The target is a DUF4351 domain-containing protein from Actinomycetes.

Target sequence: MSTVPPKYTGPFLGKAFREGFKEGFKEGFKKGQARALVAFLEARGLEVSERVRERITGCDDLDLLARWIRRAVTVESSEQLFG

Starting nanobody, numbered sequentially along the chain: QVQLQESGGGLVQPGGSLRLSCAASGRLFNVISTSWFRQAPGKEREFVAVAQIIINFTFYADSVQGRFTVSRDDAKNTVYLQMNSLKPEDTAVYYCAILDEDPSGSANVYWGQGTQVTVSS

Backbone model:
Amino acid sequence: MSTVPPKYTGPFLGKAFREGFKEGFKEGFKKGQARALVAFLEARGLEVSERVRERITGCDDLDLLARWIRRAVTVESSEQLFG
Amino acid sequence: QVQLQESGGGLVQPGGSLRLSCAASGRLFNVISTSWFRQAPGKEREFVAVAQIIINFTFYADSVQGRFTVSRDDAKNTVYLQMNSLKPEDTAVYYCAILDEDPSGSANVYWGQGTQVTVSS
Repeated sequence: MSTVPPKYTGPFLGKAFREGFKEGFKEGFKKGQARALVAFLEARGLEVSERVRERITGCDDLDLLARWIRRAVTVESSEQLFG
Repeated sequence: QVQLQESGGGLVQPGGSLRLSCAASGRLFNVISTSWFRQAPGKEREFVAVAQIIINFTFYADSVQGRFTVSRDDAKNTVYLQMNSLKPEDTAVYYCAILDEDPSGSANVYWGQGTQVTVSS
């Protein structure tokens, strides 16, 4: 695994570096979406317990995140995202 | 297949403004969110902003709140980042990303190639 900045894009850095770099982008993207979702639930006045916050921020499934974003408008409690 | 292309970067003095564009080519089906990230030399890529389109909510990193604005033009499949009151610490390569849900219900993330923004006197 590598965290070297993207300025190293030549062939001598190899596939493993590029694979690790892509994973870092996915993690940052997921965390950004999760932070925005939590902020939205709070803006709606819903309580976001530590357990709910951890579940949202720990999610590594883009399909689930997309589904939860859709539900966030209509749920009556933050726990209902997961149902 | 889907490709994102950023443009609008450049050299600007502190206090100046730039508008970045992110044009999508290829077919998007149901855009869930559009977002911007940036990466300065030697640093990790950091979150800048996200517009969660489907719920009409936009969220910004603290460091850019009040100075940056995300918008989009659906007809052109283009996302924008308006950057005002630019500071030297905003210097970075800026990347856009789109989260799209295809007709099968699968979520896909597409990334742009990046555009350089340099804020210096």

All the structures and binding outcomes we will see are computed, not measured.

## Design 1: V50L

We begin in the binder's CDR2, where V50 only grazes the target's G32, Q33 and A36. With leucine, the modelled interface deteriorates. L50 rests against Q33, but binder Q52 loses its hydrogen bond to that residue's backbone, and binder I55 leaves target I69. The longer side chain probably displaces its neighbours. The starting design remains our template, the best so far.

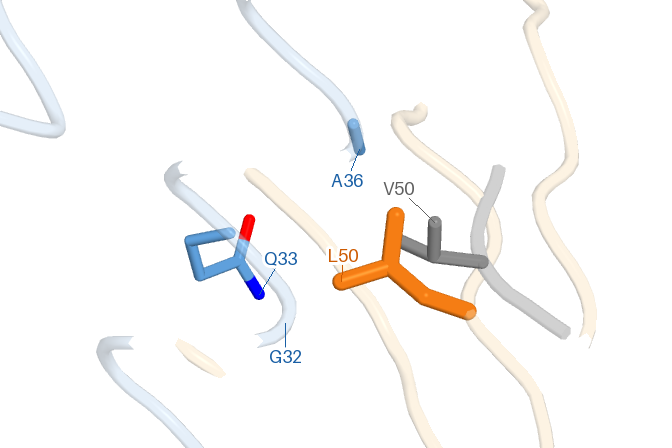
V50L beside target G32, Q33 and A36, with the old side chain gray, the new one orange and target residues blue. Each close-up shows one of several predicted models, with close polar atoms joined by dashes; a bond that most other predictions lack is treated as absent in the text.

## Design 2: S33Y

In CDR1, S33 hydrogen-bonds to target Q33. Tyrosine here brings a large predicted loss, and the binder cannot be placed reliably. The ring is probably too big for the space serine occupies.

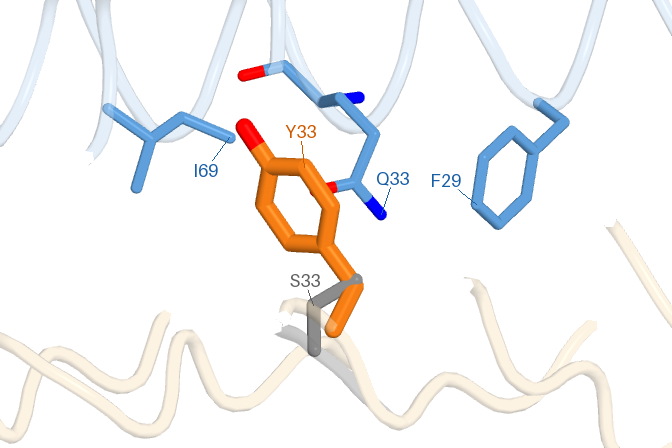
S33Y laid onto the earlier design's pose, with target F29, Q33 and I69.

## Design 3: G105N/A107W

Over in CDR3, G105 brushes target D63, while A107 lies against L62 and bonds to D63 through its backbone. The pair of mutations gives a predicted loss. The pose is uncertain; added bulk may be responsible, but we cannot separate the two changes.

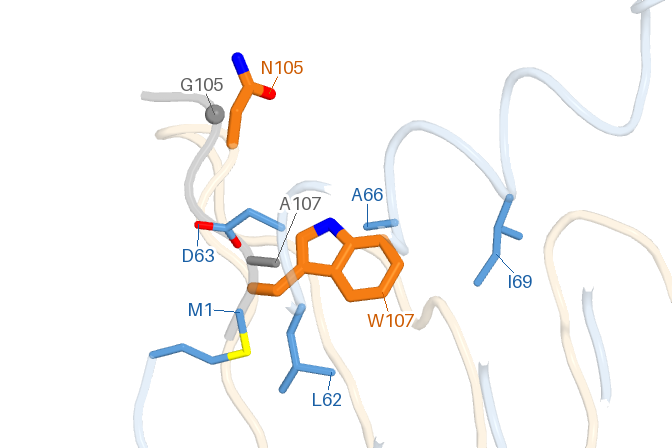
G105N/A107W near target L62, D63 and A66.

## Design 4: I54V/A107P

This design changes A107 along with CDR2's I54, which leans on target R70. The modelled interface holds about level. V54 touches I69 and R70, and P107 sits against L62 and D63. Proline cannot donate a backbone hydrogen bond, though its compact ring may compensate through packing. Neither mutation is kept.

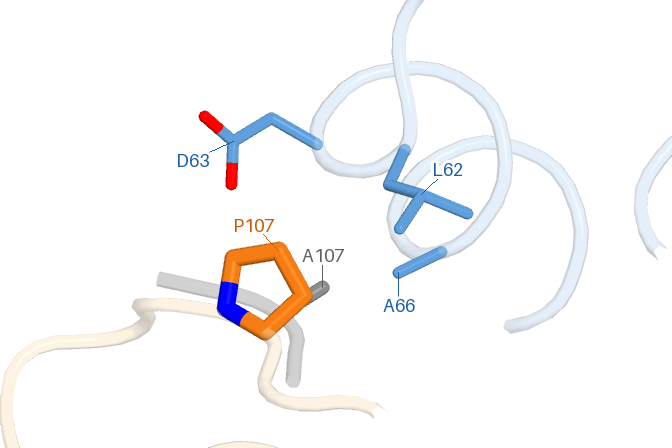
A107P with target L62, D63 and A66.

## Design 5: I54V

Now take the valine alone, trimming the side chain that meets target R70. The prediction is essentially unchanged. V54 again contacts I69 and R70, so either branched hydrophobic residue seems to serve. The template keeps isoleucine.

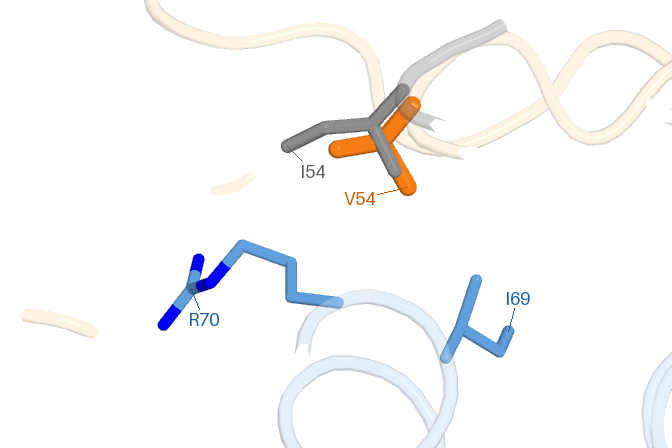
I54V next to target I69 and R70.

## Design 6: N30S

CDR1's N30 makes only glancing contact with target R70. With serine, the modelled interface improves. S30 hydrogen-bonds to R70, and binder I32 now packs against that arginine too. The short hydroxyl side chain is probably better placed to accept a bond than the amide was. This becomes the template.

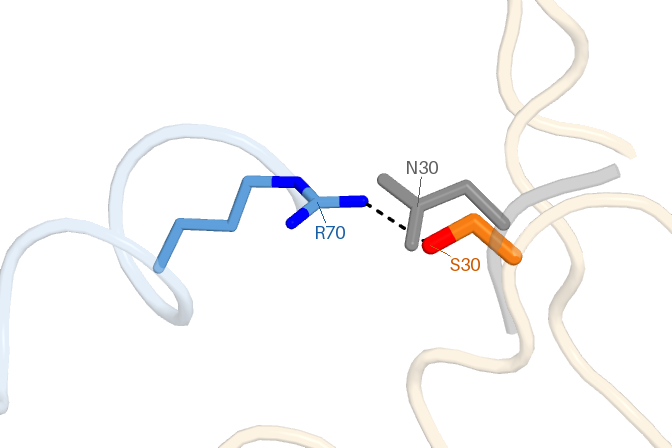
N30S facing target R70.

## Design 7: I32D/F57L

Binder I32 contacts target I69 and R70, and F57, in CDR2, covers A39 and F40. Mutating both produces a large predicted loss, with no dependable pose. A charge beside I69 could be costly, as could losing the aromatic ring, and this design cannot tell us which.

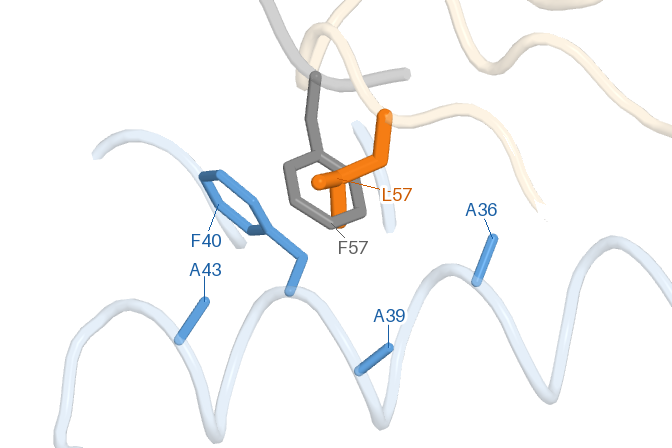
F57L with target A36, A39, F40 and A43.

## Design 8: S33H

Histidine now replaces the serine that bonds to target Q33. The modelled interface deteriorates sharply. H33 still bonds to Q33 and reaches F29, but binder S35 loses its own bond to Q33, Q52 leaves target A36, and I32 leaves R70. Keeping a hydrogen bond is apparently not enough when a ring disturbs the surroundings.

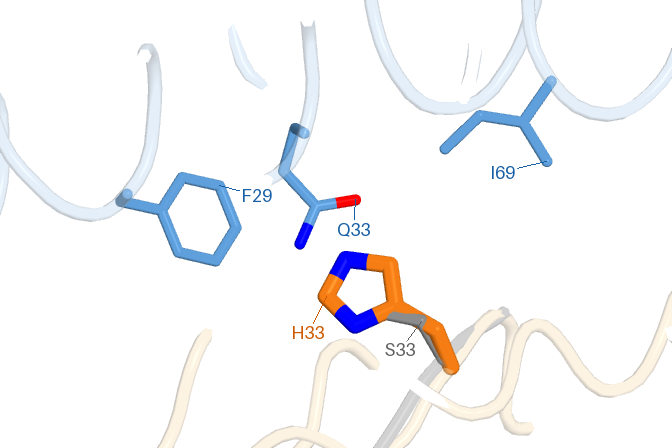
S33H among target F29, Q33 and I69.

## Design 9: F59Y

CDR2's F59 lies along target R35, A36 and A39. Adding a hydroxyl yields neither a predicted gain nor a loss. Y59 keeps the same partners, although binder I32 slips off R70. The ring appears to do the work, and we stay with phenylalanine.

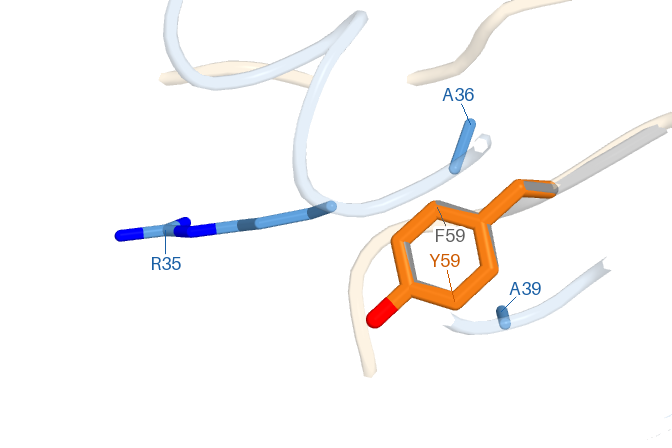
F59Y along target R35, A36 and A39.

## Design 10: F57R

Here arginine replaces the binder ring that covers target A39 and F40. The predicted loss is large, and no trustworthy pose emerges. A flexible, charged side chain is probably a poor partner for this nonpolar patch.

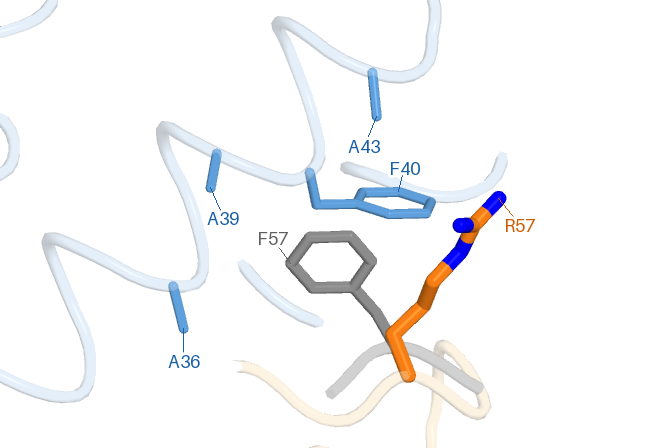
F57R near target A36, A39, F40 and A43.

## Design 11: A107F

We return to binder A107, beside target L62 and D63, and put in phenylalanine. The modelled interface deteriorates badly, leaving the binder's placement uncertain. Taken with the tryptophan and proline designs, this suggests room for a compact residue but not an aromatic one.

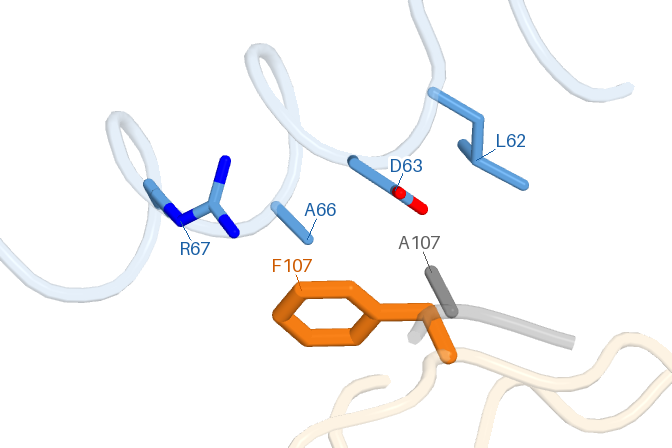
A107F near target L62, D63, A66 and R67.

## Design 12: V109F

Further along CDR3, V109 touches target F29 and L62. Phenylalanine gives a predicted loss. It packs against F25, K26 and F29, but leaves L62, and binder W111 comes away from F29. The ring may simply compete with its neighbour for the same surface.

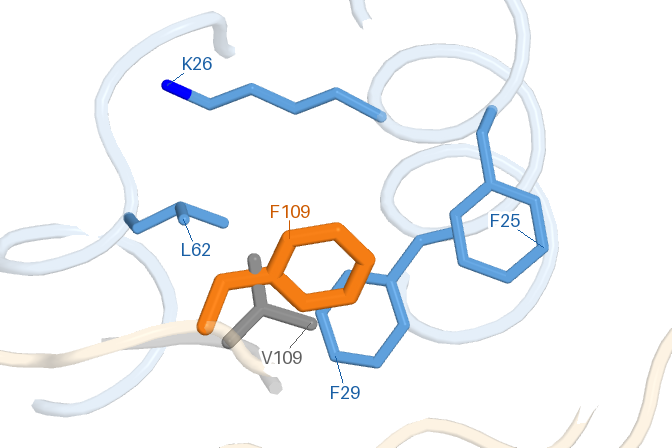
V109F with target F25, K26, F29 and L62.

## Design 13: T34A/V109A

Two binder residues become alanine: CDR1's T34, which has no consistent target contact, and V109, against F29 and L62. We get a predicted gain. A109 packs on target Y8 and F29 and forms backbone-to-backbone hydrogen bonds with K7 and T9, while binder S106 also bonds to K7. Nearby packing rearranges, and A34 still makes no steady contact.

The smaller residue at 109 plausibly lets the target's N-terminal loop lie against CDR3, though neither mutation is tested alone. Both enter the template.

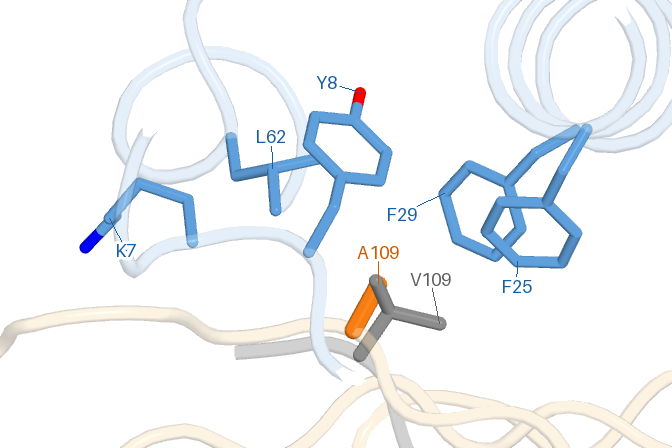
V109A with target K7, Y8, F25, F29 and L62.

## Design 14: Q52L

In the current template, CDR2's Q52 rests on target A36, without the bonds to Q33 it had at the start. Leucine improves the modelled interface. L52 contacts both A36 and I69, binder V50 settles onto G32 and A36, and framework F47 moves from G32 to R35. A hydrophobic side chain likely suits this spot between target helices better than an amide. We carry it forward.

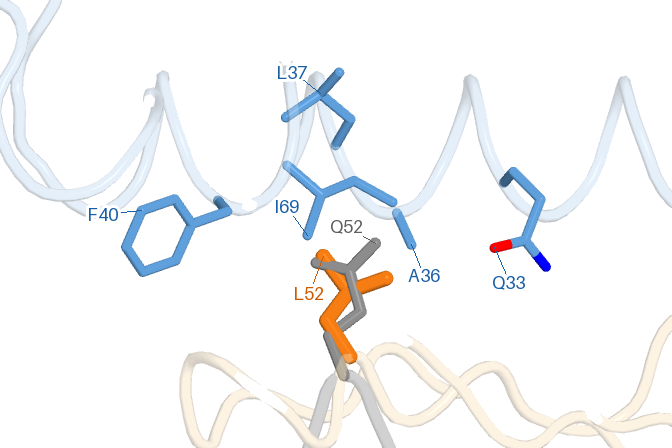
Q52L among target Q33, A36, L37, F40 and I69.

## Design 15: S33Y

On this template, binder S33 still bonds to target Q33, and tyrosine again takes its place. The result is a large predicted loss. Y33 presses against F29, Q33 and I69, but the hydrogen bond is gone, and binder V50 lifts off G32 and A36. As with histidine, extra contact seems to come at the cost of close fit.

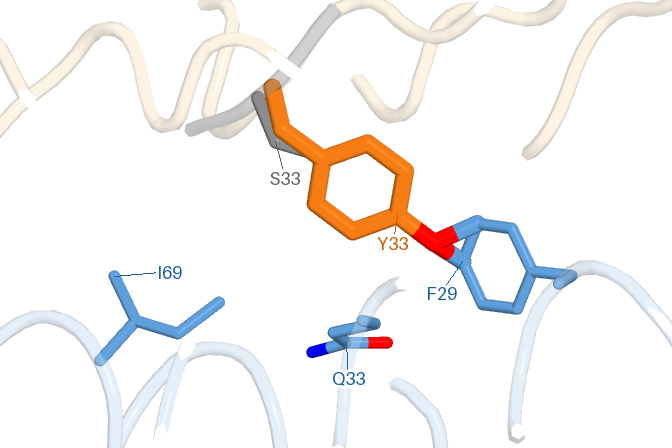
S33Y with target F29, Q33 and I69.

## Design 16: L52V/I55F

Both mutations are in CDR2, where L52 meets target A36 and I69, and I55 meets F40, I69 and V73. The modelled interface deteriorates greatly. V52 hardly reaches its partners, F55 adds contact with A72, and the binder shifts, pulling V50 off the target helix. A gap at 52, crowding at 55, or both could explain it.

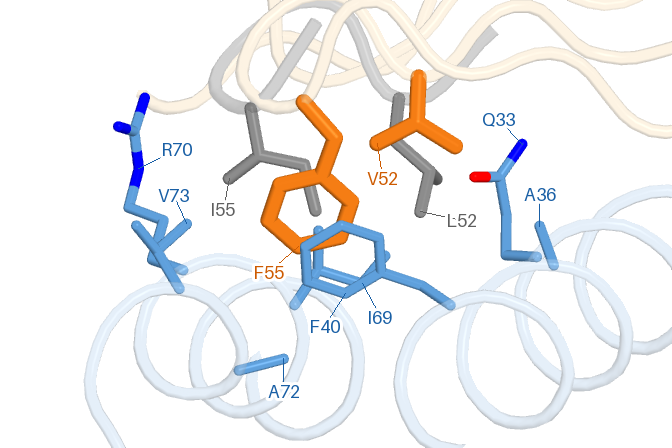
L52V/I55F with target A36, F40, I69, A72 and V73.

## Design 17: A109T

Binder A109 touches target Y8 and F29 and pairs its backbone with K7 and T9. Threonine brings a predicted loss. T109 retains only F29, and the backbone bonds disappear. Threonine is branched like valine, which supports the idea that the target's loop needs a small residue here. Alanine stays.

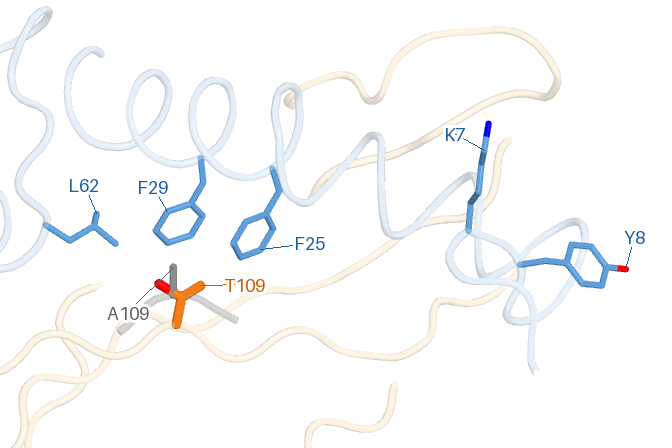
A109T with target K7, Y8, F25, F29 and L62.

## What this target wants

The best design overall is design 14, carrying N30S/T34A/Q52L/V109A. It shows a large predicted gain over the start, with a confidently modelled interface.

Final sequence: QVQLQESGGGLVQPGGSLRLSCAASGRLFSVISASWFRQAPGKEREFVAVALIIINFTFYADSVQGRFTVSRDDAKNTVYLQMNSLKPEDTAVYYCAILDEDPSGSANAYWGQGTQVTVSS

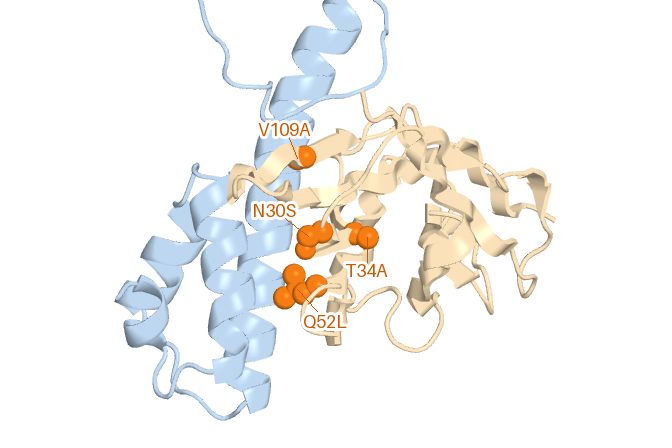
The final complex, with the target pale blue, the binder pale orange and side chains that differ from the start as orange spheres.

The predictions favor a close hydrophobic fit against the target's helices. Binder L52 and I55 cover the patch formed by target A36, F40, I69 and V73, with aromatic rings at 57 and 59 over A39. Binder F37, A97 and L99 gather around target F29. There is some freedom: valine serves at 54, and tyrosine at 59.

Polar contacts appear to work best from short side chains, with binder S30 bonding to target R70, and S33 and S35 to Q33. Binder E101 adds a salt bridge to R70, although it is never varied.

In CDR3, the predictions favor a compact residue at 107 and alanine at 109. In the final model, the target's N-terminal loop pairs with the backbone there and packs against framework W111, which also covers target F21 and F25.

What the predictions disfavor is mostly bulk: rings at binder positions 33, 107 and 109, leucine at 50, and even threonine at 109. Avoid arginine at 57 as well, where the target offers a nonpolar surface.